# A nanobody against a PLAT domain-containing protein

The target is a PLAT domain-containing protein from Actinomycetota, and the binder is a 126-residue nanobody.

Target sequence: MPEYRIQVVTGKVESAGTDANVYLTIYGSAGSSEEIHLESGGDDFERASVSNFVHTLRDLGDLRKVRIRHDNTGGWPGWFLERIVIRNEDSDQEWSFPCSLWLSTDEHDEQIDRILDLA

Starting design: QVQLVESGGGLVQAGDSLRLSCAASGRIFKNHIMGWFRQALGKEREFVAVINSLGDYTYYTDSVKGRFTISRDNAKNTVYLQMNSLKPEDTAVYYCARVRNRGRNPPFTESYANYWGQGTQVTVSS

Structure prediction before any mutation:
Amino acid sequence: MPEYRIQVVTGKVESAGTDANVYLTIYGSAGSSEEIHLESGGDDFERASVSNFVHTLRDLGDLRKVRIRHDNTGGWPGWFLERIVIRNEDSDQEWSFPCSLWLSTDEHDEQIDRILDLA
Amino acid sequence: QVQLVESGGGLVQAGDSLRLSCAASGRIFKNHIMGWFRQALGKEREFVAVINSLGDYTYYTDSVKGRFTISRDNAKNTVYLQMNSLKPEDTAVYYCARVRNRGRNPPFTESYANYWGQGTQVTVSS
């Protein structure tokens, strides 16, 4: 089962980082993942940071899209997401899913659950 | 289109308590962060308190910690500010607001709220 490295790039705008729980689902040509709670036991999703996660999953083939969401919990749940980058560490394939949008109940389209297409 | 209506202000003596209420439309209130700001005569509007959408996280400006309590009733689309041990320096117009749902380290300026009520006057005499 391949090891996937997931990099979540939080934006540089004021108050971009989130206190909420963040969840990712990965969709590939060979199937999709279960929903993954992205946590490292440390301070994740800080403004202007790259948060790294490693998950061993079944081979999903060529990645197509991802679903990224948060649960709007905690004191400061809004989040400005720049992009998600996923790498299969066995094959060295890498996929980028740009966002550059708020996941917030009070910004623009008020979405906290987004589908991101491959770059 | 969002209406926030404050009530419960008045003239009280130092040491007294007051409870402010803010009624909101359901579409705007549900799943949103709500807060209170205040403006004393000749000053800029300042942050007082905020409560998250579930009501399980609150945050207060230092000068009111331990004396004021923000709460919400999501079934009634209402947010409250219980003000105890009032001081003359608490005299201000109090505004209910919907606070922008952004992340960590919010600046708590007027621009951090996107909807405002009309305000209710609280006057604390010594």
């Amino acid at each position: 089962m391949p090891e996937y490295r997931i990099q979540v790039v939080t934006g540089k705008v004021e108050s971009a980082g989130t206190d909420a729980n963040v969840y990712l689902t990965i969709y590939g040509s060979a199937g999709s993942s279960e929903e993954i709670h992205l946590e490292s036991g440390g301070d994740d999703f800080e403004r202007a940071s790259v948060s790294n996660f490693v998950h061993t999953l079944r081979d999903l083939g060529d990645l197509r899209k991802v679903r990224i969401r948060h649960d709007n919990t905690g004191g400061w749940p809004g989040w400005f997401l720049e992009r998600i980058v996923i790498r299969n560490e066995d094959s060295d394939q890498e996929w980028s899913f740009p966002c550059s949008l708020w996941l917030s109940t009070d910004e623009h389209d008020e979405q906290i659950d987004r589908i991101l297409d491959l770059a | 289109q969002v209406q926030l209506v404050e009530s419960g202000g008045g003239l009280v003596q130092a040491g007294d308590s007051l409870r402010l209420s803010c009624a909101a439309s359901g579409r705007i209130f549900k799943n949103h962060i709500m807060g209170w700001f205040r403006q004393a005569l000749g000053k800029e509007r300042e942050f007082v308190a905020v409560i998250n959408s579930l009501g399980d996280y609150t945050y207060y400006t230092d000068s009111v910690k331990g004396r004021f309590t923000i709460s919400r009733d999501n079934a009634k689309n209402t947010v409250y500010l219980q003000m105890n041990s009032l001081k003359p320096e608490d005299t201000a117009v109090y505004y209910c607001a919907r606070v922008r749902n952004r992340g960590r380290n919010p600046p708590f300026t007027e621009s951090y709220a996107n909807y405002w009520g009309q305000g209710t006057q609280v006057t604390v005499s010594s």

Residues are numbered sequentially along each chain, not by an antibody scheme. All structures and outcomes here come from computation, and none from experiment.

The starting design sits mainly on the target's loops. In its CDR3, R98, R102 and R104 form salt bridges with target D106, E107 and D19, respectively. Binder N101 hydrogen-bonds to target N72 and T105, while the neighbouring backbone bonds to target S15, G17 and G78. Binder V50, Y57 and Y59 from CDR2 join P106 and F108 from CDR3 around target W76.

## Contacts at target W76 and E14

Q: Would the Y57F and P107I variant be a stronger or a weaker candidate for binding?

A: Neither; its predicted binding is about the same. Binder F57 lies against target G75 and W76 as the tyrosine did, and I107 replaces proline against target E14. Elsewhere, binder R100 gains a salt bridge to target E107, and I33 leaves target P77. The tyrosine hydroxyl seems dispensable, but the starting design remains the best design so far.

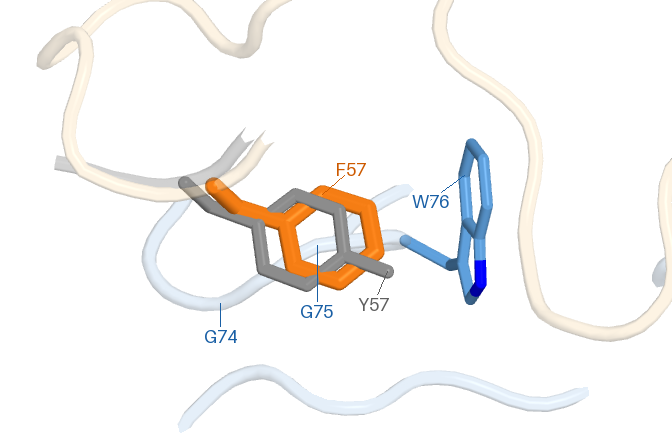
Y57F beside target G74, G75 and W76, with the old side chain gray, the new one orange and target residues blue. The close-ups each come from a single predicted structure, whose polar contacts are dashed; only those that persist from model to model count as bonds in the text.

## The middle of CDR3

Q: What do V99I and R102H do to binding?

A: They greatly weaken predicted binding and are dropped. Binder V99 only grazed target D106, whereas R102 lay against target W102, paired with E107 and bonded to G78 through its backbone. Histidine is shorter and mostly uncharged, so it may fit poorly here. The variant has no reliable pose in which to check that.

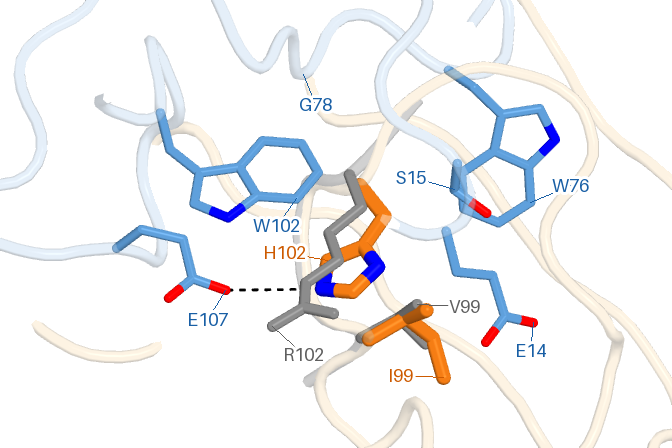
R102H and V99I with target E14, S15, W76, G78, W102 and E107.

Q: In what direction, if any, would R102Q and G103T move binding?

A: Steeply downward, by prediction, and no dependable pose emerges. Glutamine gives up the arginine's charge. Binder G103 made backbone hydrogen bonds with target S15 and G78, and a branched threonine may crowd that close approach. Neither mutation is kept.

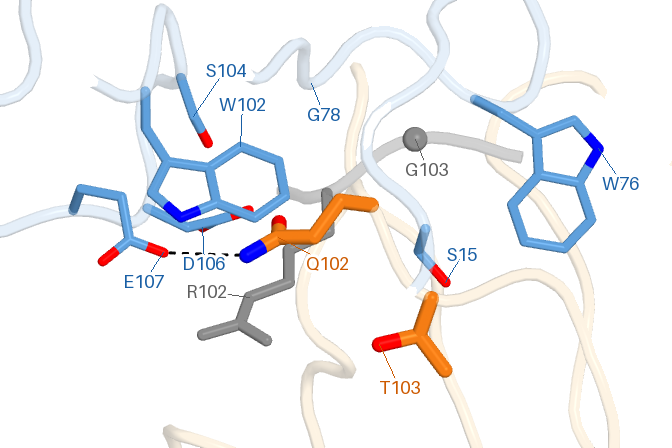
R102Q and G103T with target S15, W76, G78, W102, S104, D106 and E107.

Q: How would binding shift if the binder took on K30R and R102L?

A: It is predicted to strengthen greatly, making this the best design so far. Binder position 30 has no lasting target contact with either residue. L102 keeps the backbone bond to target G78 and rests against S15, W102 and E107. Its predecessor's salt bridge is gone, but binder R100 now pairs with target E107. A nonpolar leucine plausibly suits the tryptophan's ring, although its effect is not separated from that of K30R. Both mutations carry forward.

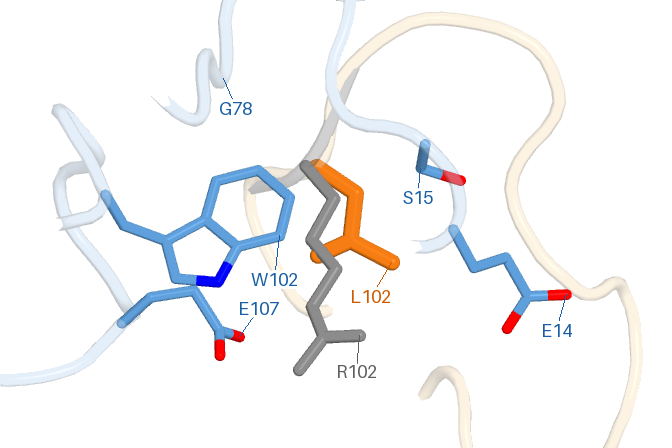
R102L with target E14, S15, G78, W102 and E107.

Q: Do V99H and N101Y weaken or strengthen the association?

A: They weaken it sharply in the prediction, leaving no trustworthy pose. Binder V99 had little contact, but N101 hydrogen-bonded to target N72, T105 and the G78 backbone, while its own backbone bonded to S104 and D106. A bulky tyrosine is unlikely to reproduce the fit of that small amide. The pair is discarded.

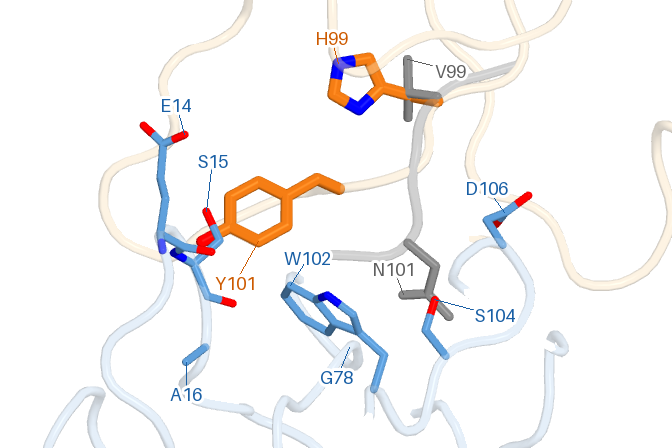
N101Y and V99H laid onto the earlier design's pose, with target E14, S15, A16, G78, W102, S104 and D106.

## CDR3 along target S15, D19 and W76

Q: Can you tell me if P106T and F108L compromise binding?

A: No, predicted binding is essentially intact. Both new side chains still touch target W76, and binder T106 adds a hydrogen bond to target S15. Binder V50 loses its contact with W76, and the CDR1 contacts rearrange. Covering the tryptophan apparently does not require a ring at either position. The best design so far is unchanged.

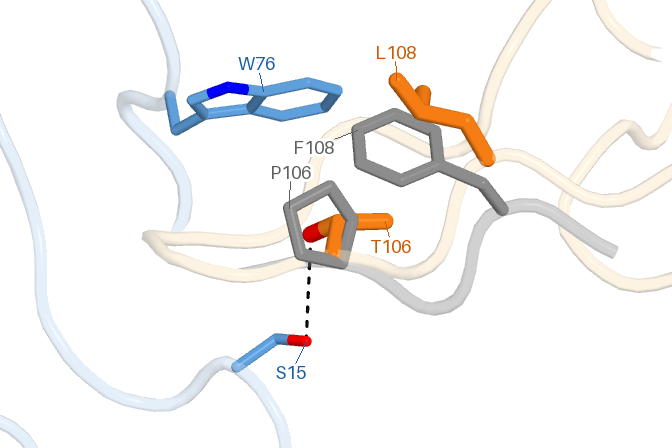
P106T and F108L with target S15 and W76.

Q: Would the G103D and Y112M variant be a stronger or a weaker candidate?

A: Far weaker, the prediction says, with no convincing pose. Binder Y112 only brushed target W76, while G103 bonded to the backbones of target S15 and G78. Aspartate adds both bulk and negative charge near an acidic surface, making it the likelier cause. Both mutations are left behind.

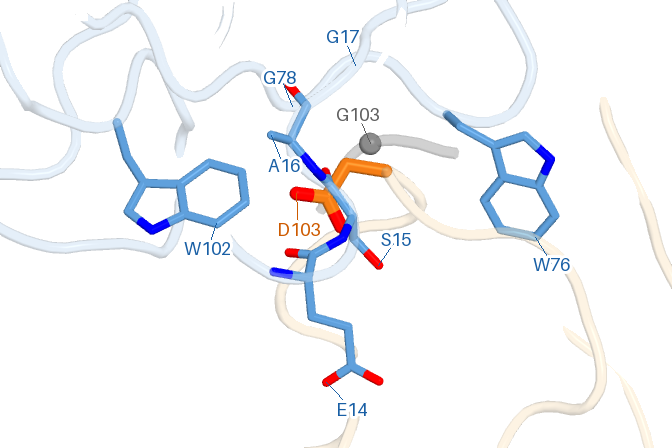
G103D laid onto the earlier design's pose, with target E14, S15, A16, G17, W76, G78 and W102.

Q: What do R104E and N114R do to binding?

A: They weaken predicted binding substantially and are not kept. Binder R104 formed a salt bridge with target D19, hydrogen-bonded to the T18 backbone and leaned on W76. E104 retains only the backbone bonds to target S15 and G17, and puts a negative charge near D19. Binder R114 gains a salt bridge to target E107 and a bond to the D106 backbone, but these apparently cannot offset the charge reversal.

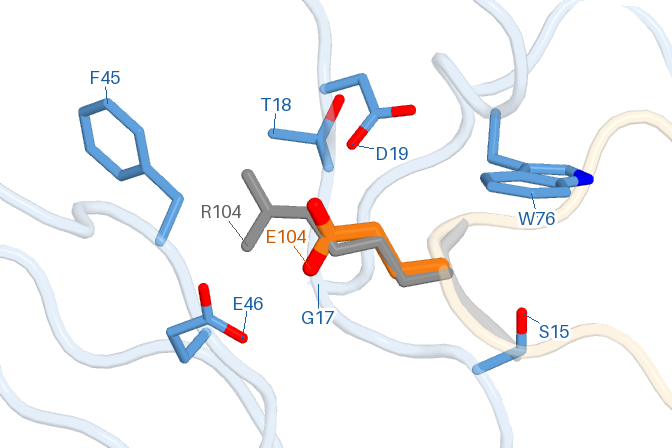
R104E with target S15, G17, T18, D19, F45, E46 and W76.

## CDR2 and the surroundings of target W76

Q: In what direction, if any, would Y57T and Y59H move binding?

A: Downward, according to the model, so neither is retained. Binder T57 touches target G75 but no longer W76, while H59 preserves the tyrosine's contact with W76. Binder H32 also loses its hydrogen bond to target D106, and N101 stops packing against that residue. Threonine may cover the glycine-rich loop less well than a flat ring, though Y59H could share the blame.

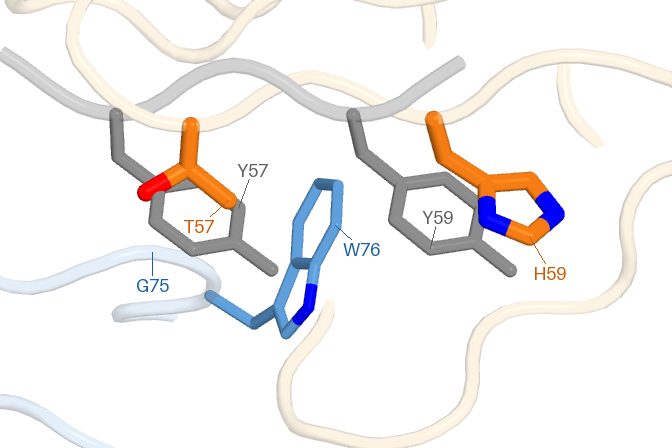
Y57T and Y59H with target G75 and W76.

Q: How would binding shift if the binder took on V50L and N105S?

A: It is predicted to weaken greatly, and the variant is set aside. Unlike valine, binder L50 makes no consistent contact with target W76. Binder N105 lightly touched target E14 and S15, and serine grazes only S15. These small changes do not explain so large a drop, especially since the P106T and F108L variant lost the same W76 contact without an overall cost.

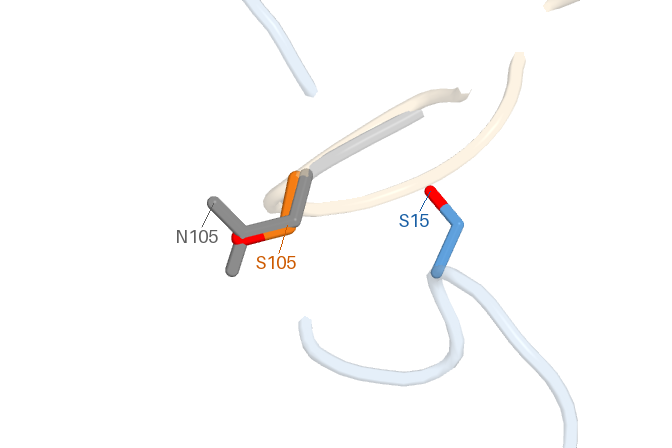
N105S beside target S15.

## Around target D106, E107 and W102

Q: Do R98P and R100K weaken or strengthen the association?

A: They weaken the modelled association severely, and the pose becomes uncertain. Binder R98 paired with target D106, and R100 with target E107. Proline removes a charge and may distort the base of CDR3. Lysine stays positive but lacks arginine's broad hydrogen-bonding group. Both arginines are retained.

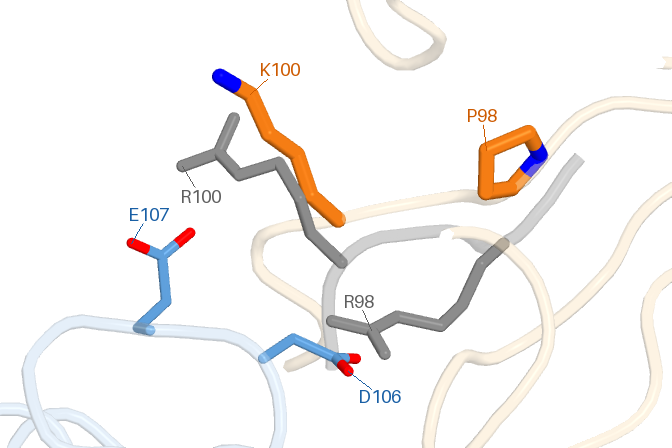
R100K and R98P with target D106 and E107.

Q: Can you tell me if Y57F and R100E compromise binding?

A: Yes, predicted binding is badly compromised, and no reliable pose is found. Binder Y57 lay against target G75 and W76, contacts that phenylalanine preserved earlier. Suspicion therefore falls on R100E, which replaces the positive partner of target E107 with a like charge. The variant goes no further.

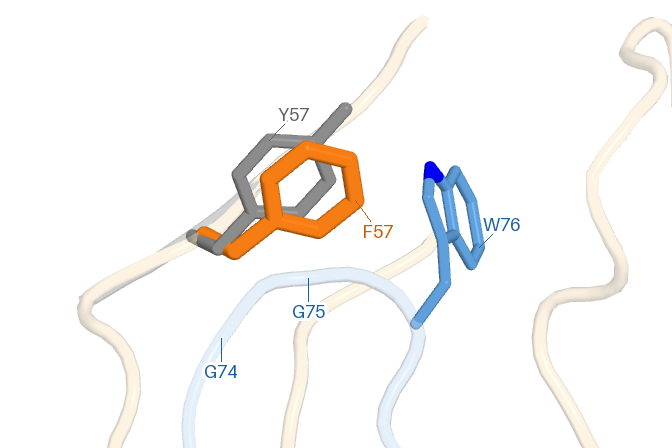
Y57F laid onto the earlier design's pose, with target G74, G75 and W76.

Q: Would the L102H and T109D variant be a stronger or a weaker candidate?

A: Much weaker, as modelled, without a settled pose. Binder L102 rested on target S15, W102 and E107, while T109 had no regular contact. Histidine at 102 again accompanies a large loss, suggesting that a polar ring substitutes poorly there. The added acid may also contribute. Neither mutation is adopted.

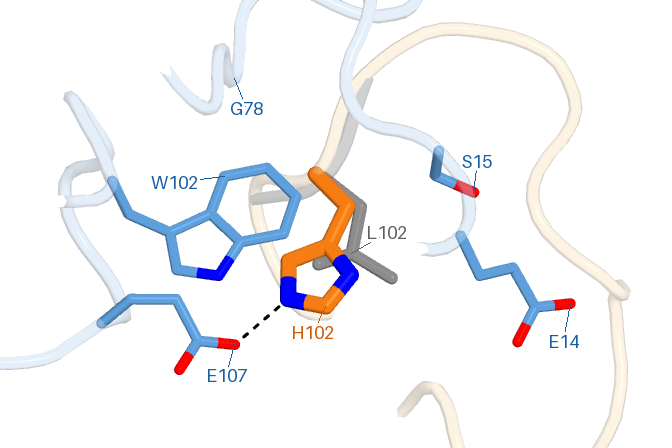
L102H with target E14, S15, G78, W102 and E107.

Q: What do L102T and G103N do to binding?

A: They cut predicted binding sharply and are dropped. No credible pose results, but threonine would offer target W102 less nonpolar surface than leucine does. Asparagine would add a side chain where the binder's glycine closely approaches target S15 and G78. Either could be responsible.

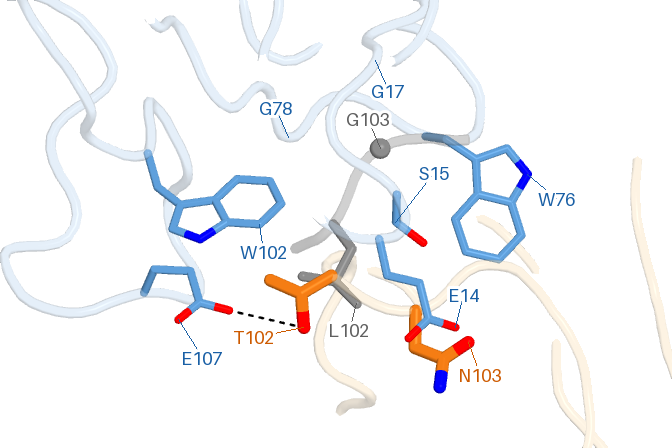
L102T and G103N with target E14, S15, G17, W76, G78, W102 and E107.

## The binder at target G75 and W102

Q: In what direction, if any, would Y57S and L102G move binding?

A: Far downward in the prediction, with the pose left unresolved. Serine removes the binder's ring from target G75 and W76, and glycine removes the side chain against target W102. Lost packing at both sites is a plausible cause. The best design so far stands.

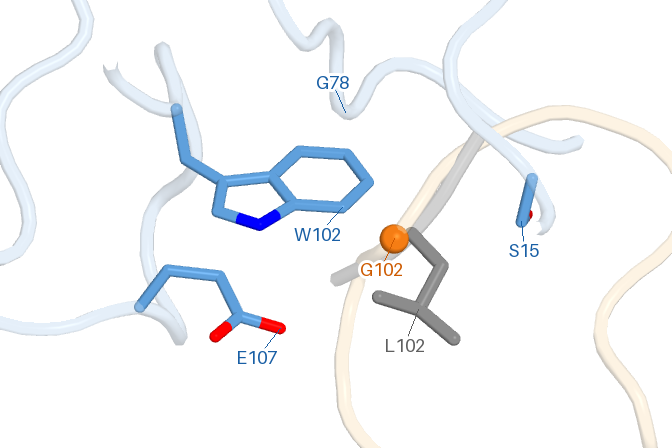
L102G with target S15, G78, W102 and E107.

Q: How would binding shift if the binder took on Y57H and Y112I?

A: It is predicted to strengthen, and both mutations are kept. Binder H57 lies against target G74 and G75, where tyrosine touched G75 and W76. I112, like the residue it replaces, only skims W76. Binder I33 moves from target P77 to W76, N52 settles against G75, and N31 gains a backbone bond to N72, while L102 loses contact with target S15 and E107. The smaller ring may let CDR2 fit the glycine-rich loop better, but neither mutation can be credited alone.

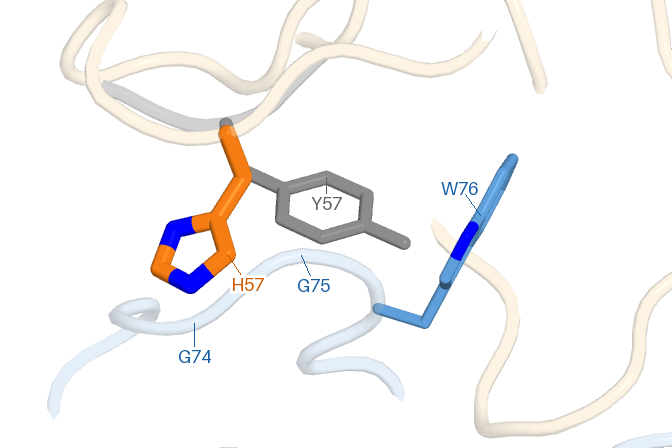
Y57H with target G74, G75 and W76.

## What this target wants from a binder

The best design overall carries K30R, Y57H, R102L and Y112I. Its modelled interface is confident, and it is predicted to bind far better than the starting design.

Final design: QVQLVESGGGLVQAGDSLRLSCAASGRIFRNHIMGWFRQALGKEREFVAVINSLGDHTYYTDSVKGRFTISRDNAKNTVYLQMNSLKPEDTAVYYCARVRNLGRNPPFTESIANYWGQGTQVTVSS

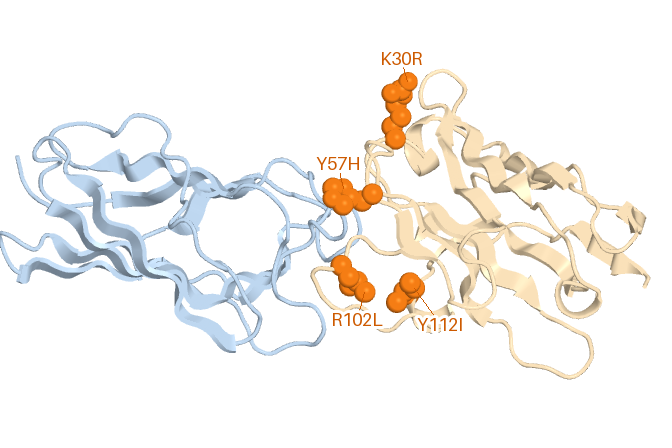
The whole final complex, with the target pale blue, the binder pale orange and side chains that differ from the start as orange spheres.

Because the mutations come in pairs, preferences at single positions are inferences. The predictions favor arginines facing the target's acids: binder R98 at target D106, R100 at E107, and R104 at D19 and, in the final design, E46. Between them, they favor the hydrogen-bonding amide of N101, a nonpolar leucine at 102 against target W102, and glycine at 103, where the backbones meet.

Along target G74 to W76, the predictions favor a flat ring at binder position 57, with histidine in the best design, and retaining V50 and Y59. Binder positions 106 to 108 appear more forgiving, provided target W76 stays covered.

The predictions argue against acids at binder positions 100 and 104, proline at 98, a bulky ring at 101, polar replacements or glycine at 102, added side chains at 103, and small polar residues at 57.